# Nanobody variants against an anti-sigma factor antagonist

The target is an anti-sigma factor antagonist from Pseudonocardiaceae, possibly a single domain of the full protein. The binder is a nanobody (VHH), and its site spans a helix and the neighbouring strands, where small nonpolar side chains lie among charged, mostly acidic ones.

Target sequence: MDRPGVIRPANDRPRASRLSVDTREVDGAVVVEVTGEVDLDTAPRLREAIAVALAETAGGRCVLDLTTVGHLDSAGLTALVDATREAAAQQARLRIVVDANRPVIRPIEITGLNQVLHLYESVDEALDESATS

Starting nanobody: QVQLVESGGGLVQAGGSLRLSCAASGFTSGFRRMGWYRQAPGKQRELVAAIFASGNTWYADFVKGRFTISRGNAKNTVYLQMNSLSVEDTAVYYCATKPPASRGATGPDWWGQGTQVTVSS

The predicted pose of the binder on its target:
Amino acid sequence: MDRPGVIRPANDRPRASRLSVDTREVDGAVVVEVTGEVDLDTAPRLREAIAVALAETAGGRCVLDLTTVGHLDSAGLTALVDATREAAAQQARLRIVVDANRPVIRPIEITGLNQVLHLYESVDEALDESATS
Amino acid sequence: QVQLVESGGGLVQAGGSLRLSCAASGFTSGFRRMGWYRQAPGKQRELVAAIFASGNTWYADFVKGRFTISRGNAKNTVYLQMNSLSVEDTAVYYCATKPPASRGATGPDWWGQGTQVTVSS
Repeated sequence: MDRPGVIRPANDRPRASRLSVDTREVDGAVVVEVTGEVDLDTAPRLREAIAVALAETAGGRCVLDLTTVGHLDSAGLTALVDATREAAAQQARLRIVVDANRPVIRPIEITGLNQVLHLYESVDEALDESATS
Repeated sequence: QVQLVESGGGLVQAGGSLRLSCAASGFTSGFRRMGWYRQAPGKQRELVAAIFASGNTWYADFVKGRFTISRGNAKNTVYLQMNSLSVEDTAVYYCATKPPASRGATGPDWWGQGTQVTVSS
């Protein structure tokens, strides 16, 4: 076994078994990719990931991709509202991609939060709104 | 071929200080993001601090102004200055990096082997 200090061990990343968050940079924007379940136990990790992405962009575009989220409850909705407010306080807009994702769209519609959250049908749409790269 | 080597860990009394270093090699253009993570026994690994290509930084709430992340001059080296250490800071500390993206792809993070920090009361 050769480990020269760079090779990433298998399954070594710290993550909750029910939530996975990763980020990528696209044309100066940061896209936060979320998979799994957002609830009381996992919402703090989602909030942290968004806060880190907002710090990275420093007022640039930050996109939250929820298209592979399978569950979103009231704690998850609160986390989205709070993250949206945090972005606004930094003079940024948190762009939330939901596509036709029923587990995410349904709770948002029921609560009327589609009037508060900045929703998009695709990552490409979310990236294009403020400017083309 | 990206390699990350942490150093600077060790045993320190509560209230003391340590400076961790992470030297990255195997790429020429620097990093998109460099982060320090820690994992205490029985706990999940948690992000401590991050520094980005822009020079912007991020700190976890538990840092409370005690730690400072910085980068070396023209080198791919990142430091974590840890002051006012307490027993709760005892953990293995890892640096991790995400190199500049190519075509917006999500590349894997590269991780170091970790360096032990032990704070005695």

All structures and binding outcomes here are computed by a model, and none is measured. Residues are numbered sequentially along each chain, without an antibody numbering scheme.

In the starting design, the binder's CDR2 covers the helix: Phe52 rests on target Val52, Ala55 and Glu56, Trp58 lies against target Glu48, Val52 and Ala55, and Asn56 hydrogen bonds to the backbone of target Ala55. In CDR1, Arg32 links strand and helix, hydrogen bonding to target Thr23, lying along target Arg24 and Glu25, and forming a salt bridge with target Glu56. In CDR3, Lys98 pairs with target Asp22, while Thr106 and the backbone of Gly104 meet target Arg24.

Each variant is built on, and compared with, the best design so far, called the template. All changes are to the binder.

Variant 1. The binder is altered by changing Asn56 to Gln and Asp109 to Arg, and its predicted grip on the target loosens greatly. In the template, Asn56 in CDR2 hydrogen bonds to the backbone of target Ala55, while Asp109 in CDR3 has no stable partner. The variant cannot be placed reliably on the target, so its contacts are unknown. The longer glutamine may misplace the amide needed for that bond, but the charge reversal could also be responsible. Neither change is kept.

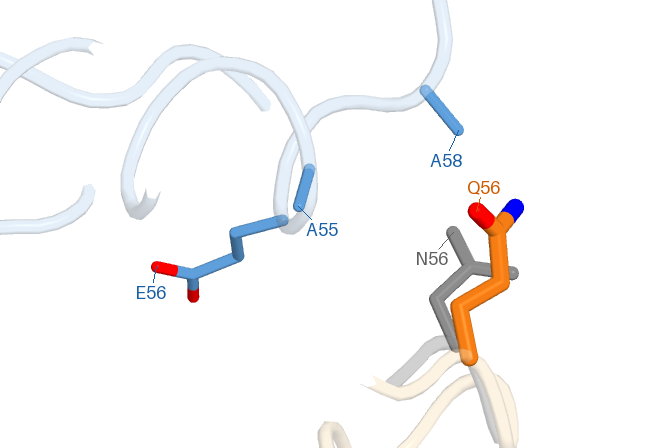
Asn56 to Gln, with the variant laid onto the template's pose, showing the old side chain in gray, the new one in orange, and target Ala55, Glu56 and Ala58 in blue. Each close-up shows one of several predicted models, with close polar atoms joined by dashes; the description keeps to bonds found in a majority of the models.

Variant 2. Changing Arg33 to Pro and Phe52 to Leu gives a large loss of predicted affinity. Arg33 in CDR1 only grazes target Thr23, whereas Phe52 covers Val52, Ala55 and Glu56 on the target helix. No convincing binding arrangement emerges after the changes. Leucine lacks the broad face of an aromatic ring, and proline may distort the backbone next to binder Arg32, so either could explain the loss. The template stays as it is.

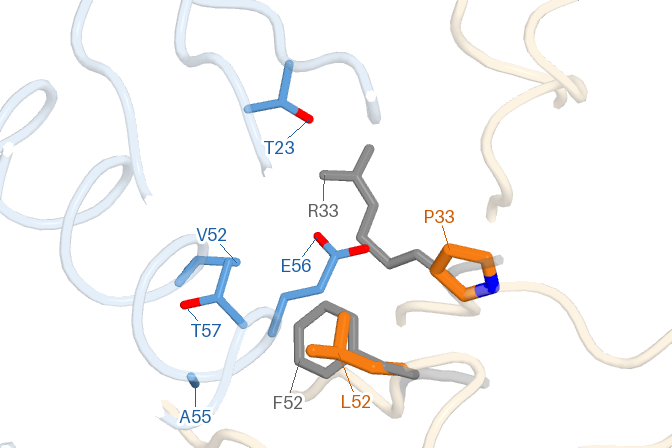
Phe52 to Leu and Arg33 to Pro, laid onto the template's pose, with target Thr23, Val52, Ala55 and Glu56.

Variant 3. With the template as the baseline, changing Ala53 to Ser and Arg103 to Asp raises predicted affinity. Neither position 53 in CDR2 nor position 103 in CDR3 holds a steady contact before or after, so although the binder shifts on the target, direct contacts do not explain the gain. An effect on loop shape is possible, but it cannot be assigned to one change. Both pass into the template.

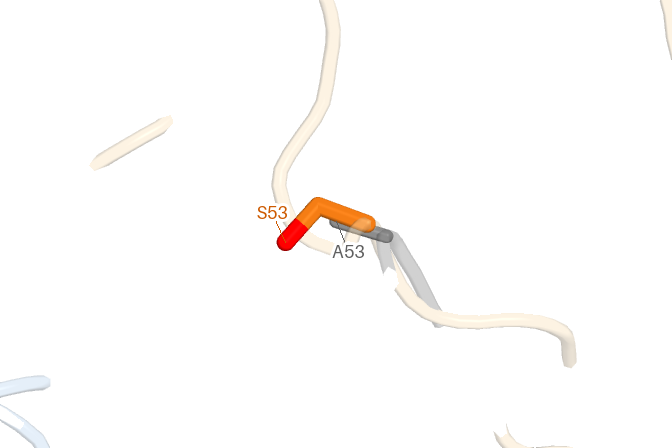
Ala53 to Ser, with no target residue near enough to draw.

Variant 4. Against the template, the variant with Ala105 to Ser and Pro108 to Leu is predicted to lose on binding. In CDR3, residue 105 brushes target Arg24 as either alanine or serine, and residue 108 has no lasting contact in either form. The pose moves, but the contacts offer no clear cause. Removing the proline may make the loop more flexible and costlier to order on binding. Both changes are dropped.

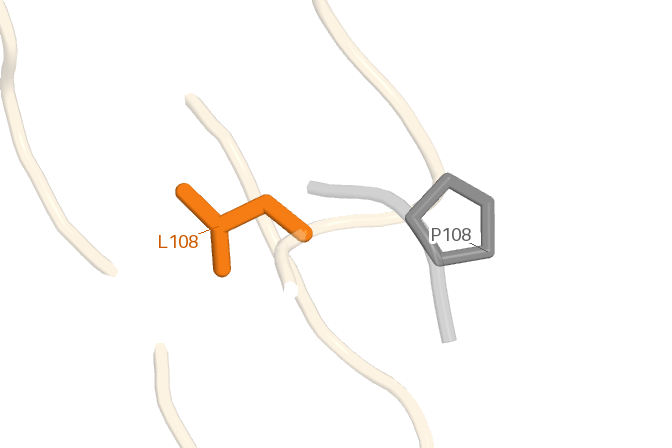
Pro108 to Leu, with no target residue within drawing range.

Variant 5. Should Phe52 to Asn and Thr57 to Ile be adopted, the target is expected to be held far more weakly. Both positions are in CDR2, where Phe52 sits on the target helix and Thr57 skims target Ala55. The variant has no dependable pose. A small polar amide seems a poor substitute for a ring over target Val52 and Ala55, although the isoleucine may contribute to the loss. The template is unchanged.

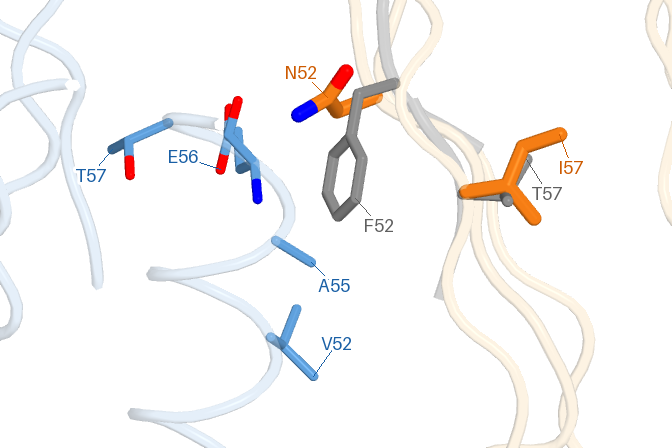
Phe52 to Asn and Thr57 to Ile, laid onto the template's pose, with target Val52, Ala55 and Glu56.

Variant 6. As a result of changing Thr57 to Pro and Lys98 to Arg, much predicted affinity is lost. In the template, Thr57 makes only glancing contact with target Ala55, and Lys98 forms a salt bridge with target Asp22. The model cannot settle on a placement for the variant. Arginine keeps the charge but alters its reach and shape, while proline removes a backbone hydrogen bond donor beside binder Trp58. Either might upset the interface, and neither is kept.

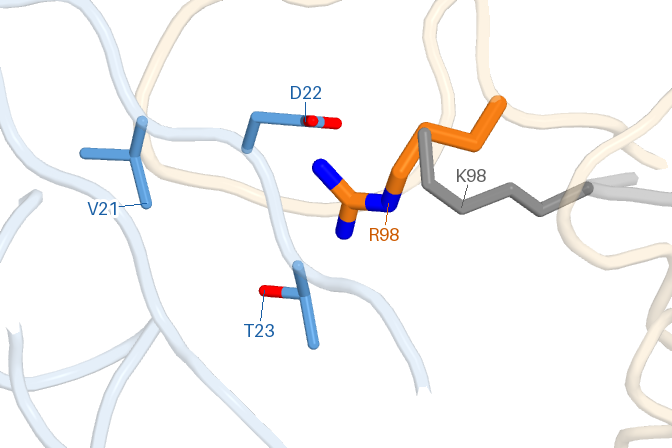
Lys98 to Arg, with target Val21, Asp22 and Thr23.

Variant 7. The binder is altered by changing Pro100 to Arg, and its modelled grip tightens. The CDR3 proline has no regular contact with the target, whereas the arginine forms a salt bridge with target Glu25. The pose adjusts, and binder Thr106 leaves target Arg24. The gain belongs to this single change, probably because a long, positive side chain can reach an acid on the target strand. Arg100 joins the template.

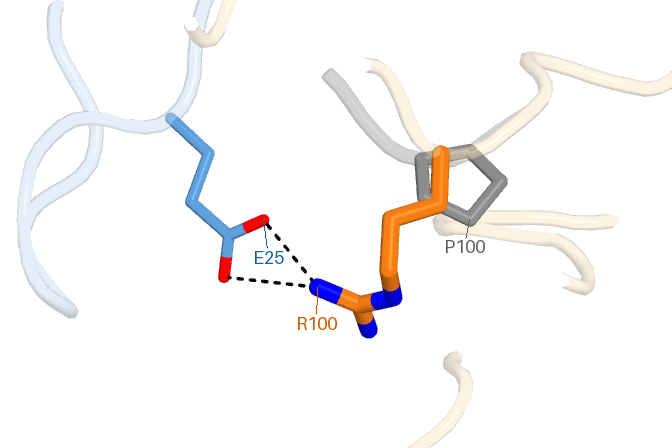
Pro100 to Arg, with target Glu25.

Variant 8. Changing Arg32 to Ser gives a loss of predicted affinity. In the template, this CDR1 arginine hydrogen bonds to both the side chain and backbone of target Thr23, runs along target Arg24 and Glu25, and pairs with target Glu56. Serine scarcely reaches Glu25 and Glu56. As the binder shifts, its Arg33 takes over the salt bridge with target Glu56 and its Trp110 meets target Val6, but these apparently do not make up for the lost hold on the strand. Arg32 stays.

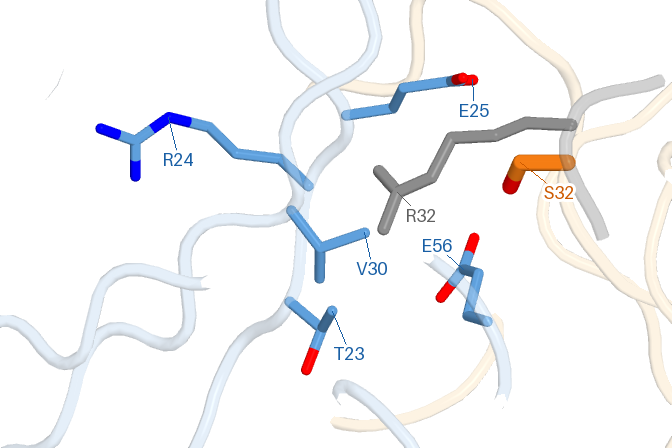
Arg32 to Ser, with target Thr23, Arg24, Glu25 and Glu56.

Variant 9. Relative to the template, changing Thr106 to Asn keeps predicted affinity near baseline. Thr106 in CDR3 now lies against target Asp22 and hydrogen bonds to the backbone of target Thr23. In a shifted pose, the asparagine rests on target Arg24 instead. This looks like an exchange of contacts of similar worth, and the template retains threonine.

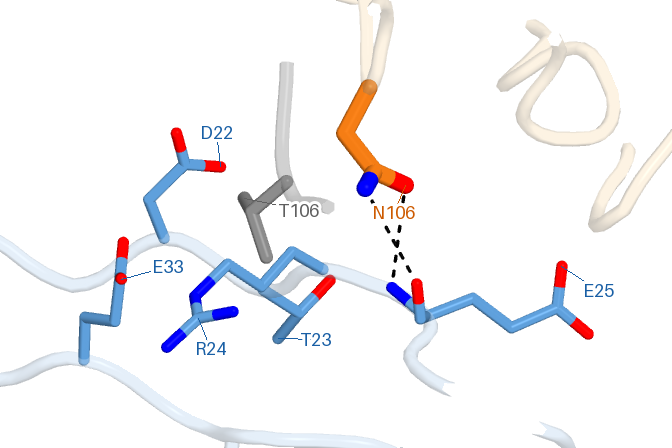
Thr106 to Asn, with target Asp22, Thr23, Arg24, Glu25 and Glu33.

Variant 10. Against the template, the variant with Thr106 to Arg and Gly107 to Ser is predicted to win on binding. Arg106 gives up the threonine's contacts with target Asp22 and Thr23 for a salt bridge with target Glu33, though it comes close to the positive target Arg24. Residue 107 loses its faint touch on target Asp22. Elsewhere in the shifted CDR3, Asp103 settles against target Val26 and hydrogen bonds to the backbone of target Asp27, and Gly104 makes a backbone-to-backbone hydrogen bond with target Glu25. These additions plausibly outweigh the repulsion, but the shares of the two changes cannot be separated. Both enter the template.

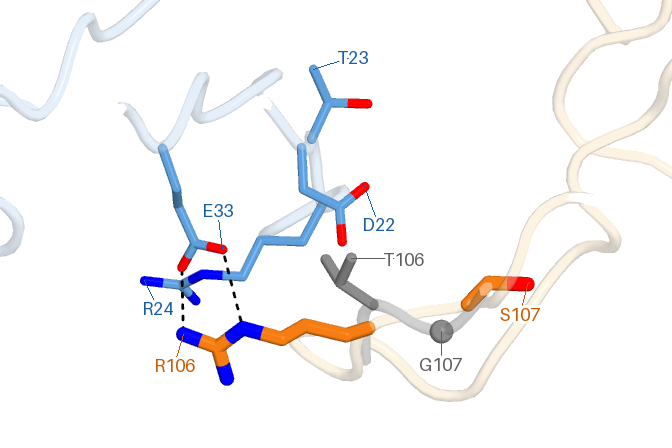
Thr106 to Arg and Gly107 to Ser, with target Asp22, Thr23, Arg24 and Glu33.

Variant 11. Should Arg32 to Tyr and Phe52 to His be adopted, the target is predicted to be held much more weakly. In the template, Arg32 ties target Thr23 to Glu56, and Phe52 covers the adjoining helix surface. No trustworthy pose is found for the variant. Tyrosine cannot supply the salt bridge, and histidine is smaller and more polar than phenylalanine, so both contacts may suffer together. Neither change is carried forward.

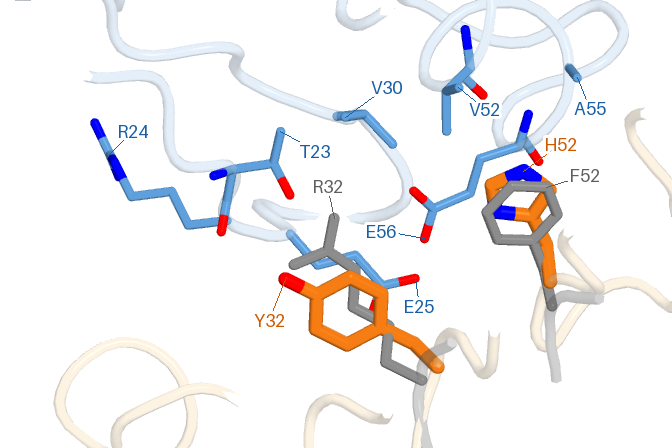
Arg32 to Tyr and Phe52 to His, laid onto the template's pose, with target Thr23, Arg24, Glu25, Val52, Ala55 and Glu56.

Variant 12. As a result of changing Arg32 to His and Arg106 to Lys, computed affinity falls. In the altered pose, His32 touches target Glu25 and hydrogen bonds to target Glu56, but lacks the arginine's salt bridge and its bonds to target Thr23. Lys106 still pairs with target Glu33 and no longer crowds target Arg24, and binder Asp109 moves clear of the like-charged target Asp22. Position 32 is therefore the likelier source of the loss, though this variant does not isolate it. The template keeps both arginines.

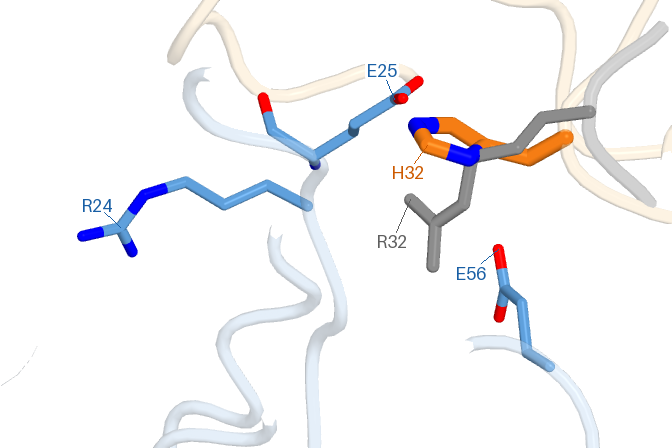
Arg32 to His, with the template laid onto the variant's pose, beside target Arg24, Glu25 and Glu56.

Variant 13. The binder is altered by changing Phe52 to Asn and Asn56 to Met, and its predicted grip weakens sharply. In the template's CDR2, Phe52 lies on the helix and Asn56 hydrogen bonds to the backbone of target Ala55 and Glu56. The variant's placement is too uncertain to give contacts. Losing the ring probably costs nonpolar packing, and a methionine side chain cannot donate hydrogen bonds, so both changes may matter. Both are dropped.

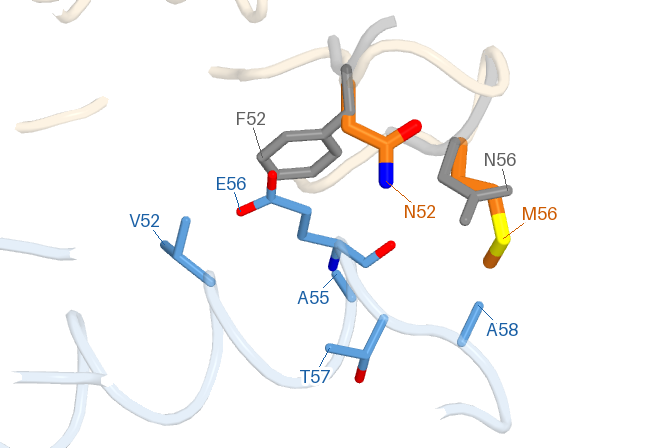
Phe52 to Asn and Asn56 to Met, laid onto the template's pose, with target Val52, Ala55, Glu56 and Ala58.

Variant 14. Changing Ser54 to Asn leaves predicted affinity about level. The CDR2 serine hardly touches target Glu56, while the asparagine hydrogen bonds to that residue's backbone. The new bond may do little more than replace one with water, as often happens at the rim of an interface. Ser54 remains in the template.

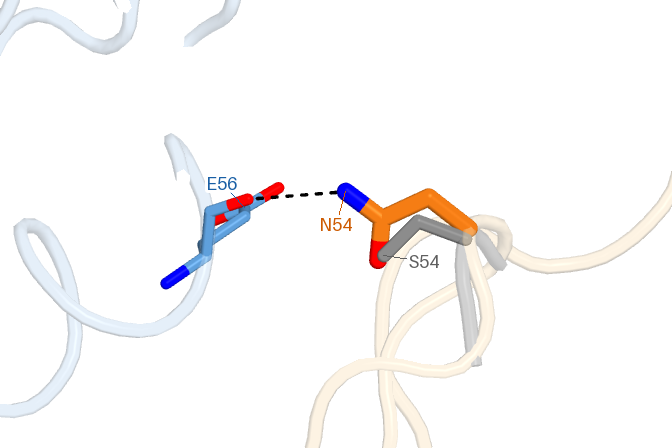
Ser54 to Asn, with the template laid onto the variant's pose, beside target Glu56.

Variant 15. With the template as the baseline, changing Phe52 to Lys and Asp103 to Gln greatly lowers predicted affinity. Before the changes, Phe52 covers the helix, and Asp103 contacts target Val26 and the backbone of target Asp27, despite sharing Asp27's charge. Afterwards there is no reliable pose. Glutamine should ease that repulsion, so a charged lysine over nonpolar target Val52 and Ala55 is the more plausible cause, though an unproven one. The template is unchanged.

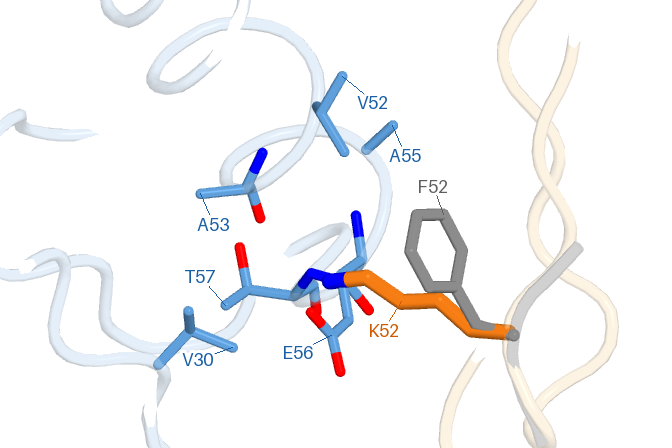
Phe52 to Lys, laid onto the template's pose, with target Val30, Val52, Ala55 and Glu56.

Variant 16. Against the template, Gly104 to Glu is predicted to lose on binding. The glycine's backbone hydrogen bonds to that of target Glu25, whereas the glutamate finds no stable contact. The pose shifts, and binder Asp103 loses its hold on target Val26 and Asp27, although binder Asp109 also moves away from target Asp22. Glycine probably lets CDR3 lie close along the strand, where a larger, negative side chain would be ill suited. Gly104 is retained.

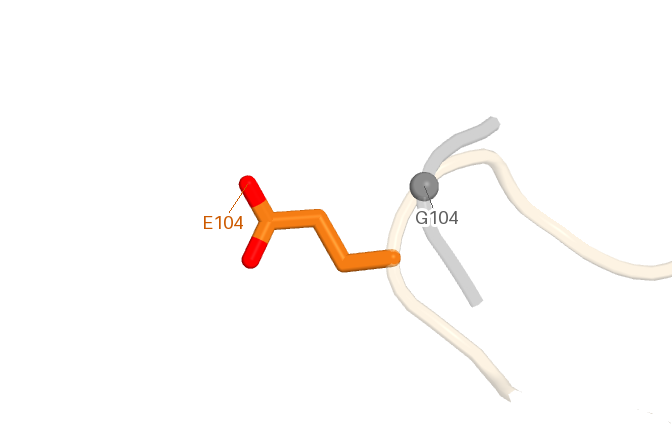
Gly104 to Glu, with the template laid onto the variant's pose and no target residue close enough to draw.

The best design overall is variant 10, which differs from the start by Ala53 to Ser, Pro100 to Arg, Arg103 to Asp, Thr106 to Arg and Gly107 to Ser. It is predicted to bind far better than the starting design, and its interface is modelled with confidence.

Final nanobody: QVQLVESGGGLVQAGGSLRLSCAASGFTSGFRRMGWYRQAPGKQRELVAAIFSSGNTWYADFVKGRFTISRGNAKNTVYLQMNSLSVEDTAVYYCATKPRASDGARSPDWWGQGTQVTVSS

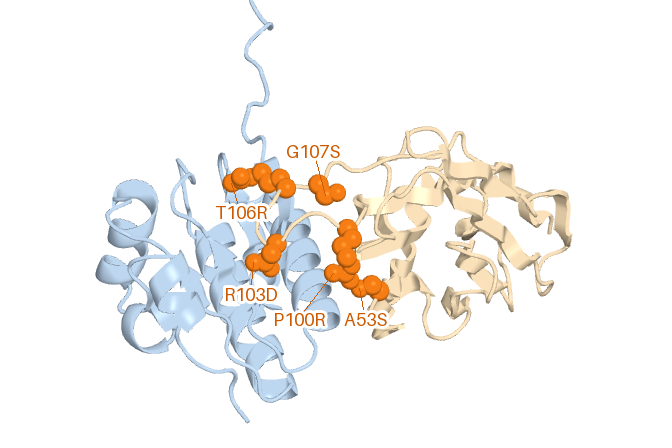
The whole final complex, with the target in pale blue, the binder in pale orange, and side chains that differ from the start as orange spheres.

On the target helix, the predictions favor aromatic cover from binder Phe52 and Trp58, with the short amide of Asn56 bonding to the target backbone. Every variant that replaces Phe52 or Asn56 fares far worse, though each carries a second change, and Trp58 is never varied. Between helix and strand they favor arginine at binder position 32, which has the length and charge to engage both target Thr23 and Glu56.

Along the strands, they favor positive CDR3 side chains that each meet a target acid: Lys98 with Asp22, Arg100 with Glu25, and Arg106 with Glu33. Of these, only Arg100 is tested alone. They also favor glycine at binder position 104, which appears to keep the loop backbone and neighbouring Asp103 against the target.

The predictions argue against shortening Arg32, putting smaller or polar residues in place of Phe52, and adding an acidic side chain at position 104. Prolines at binder positions 33 and 57 also call for caution, although each appears only alongside another change.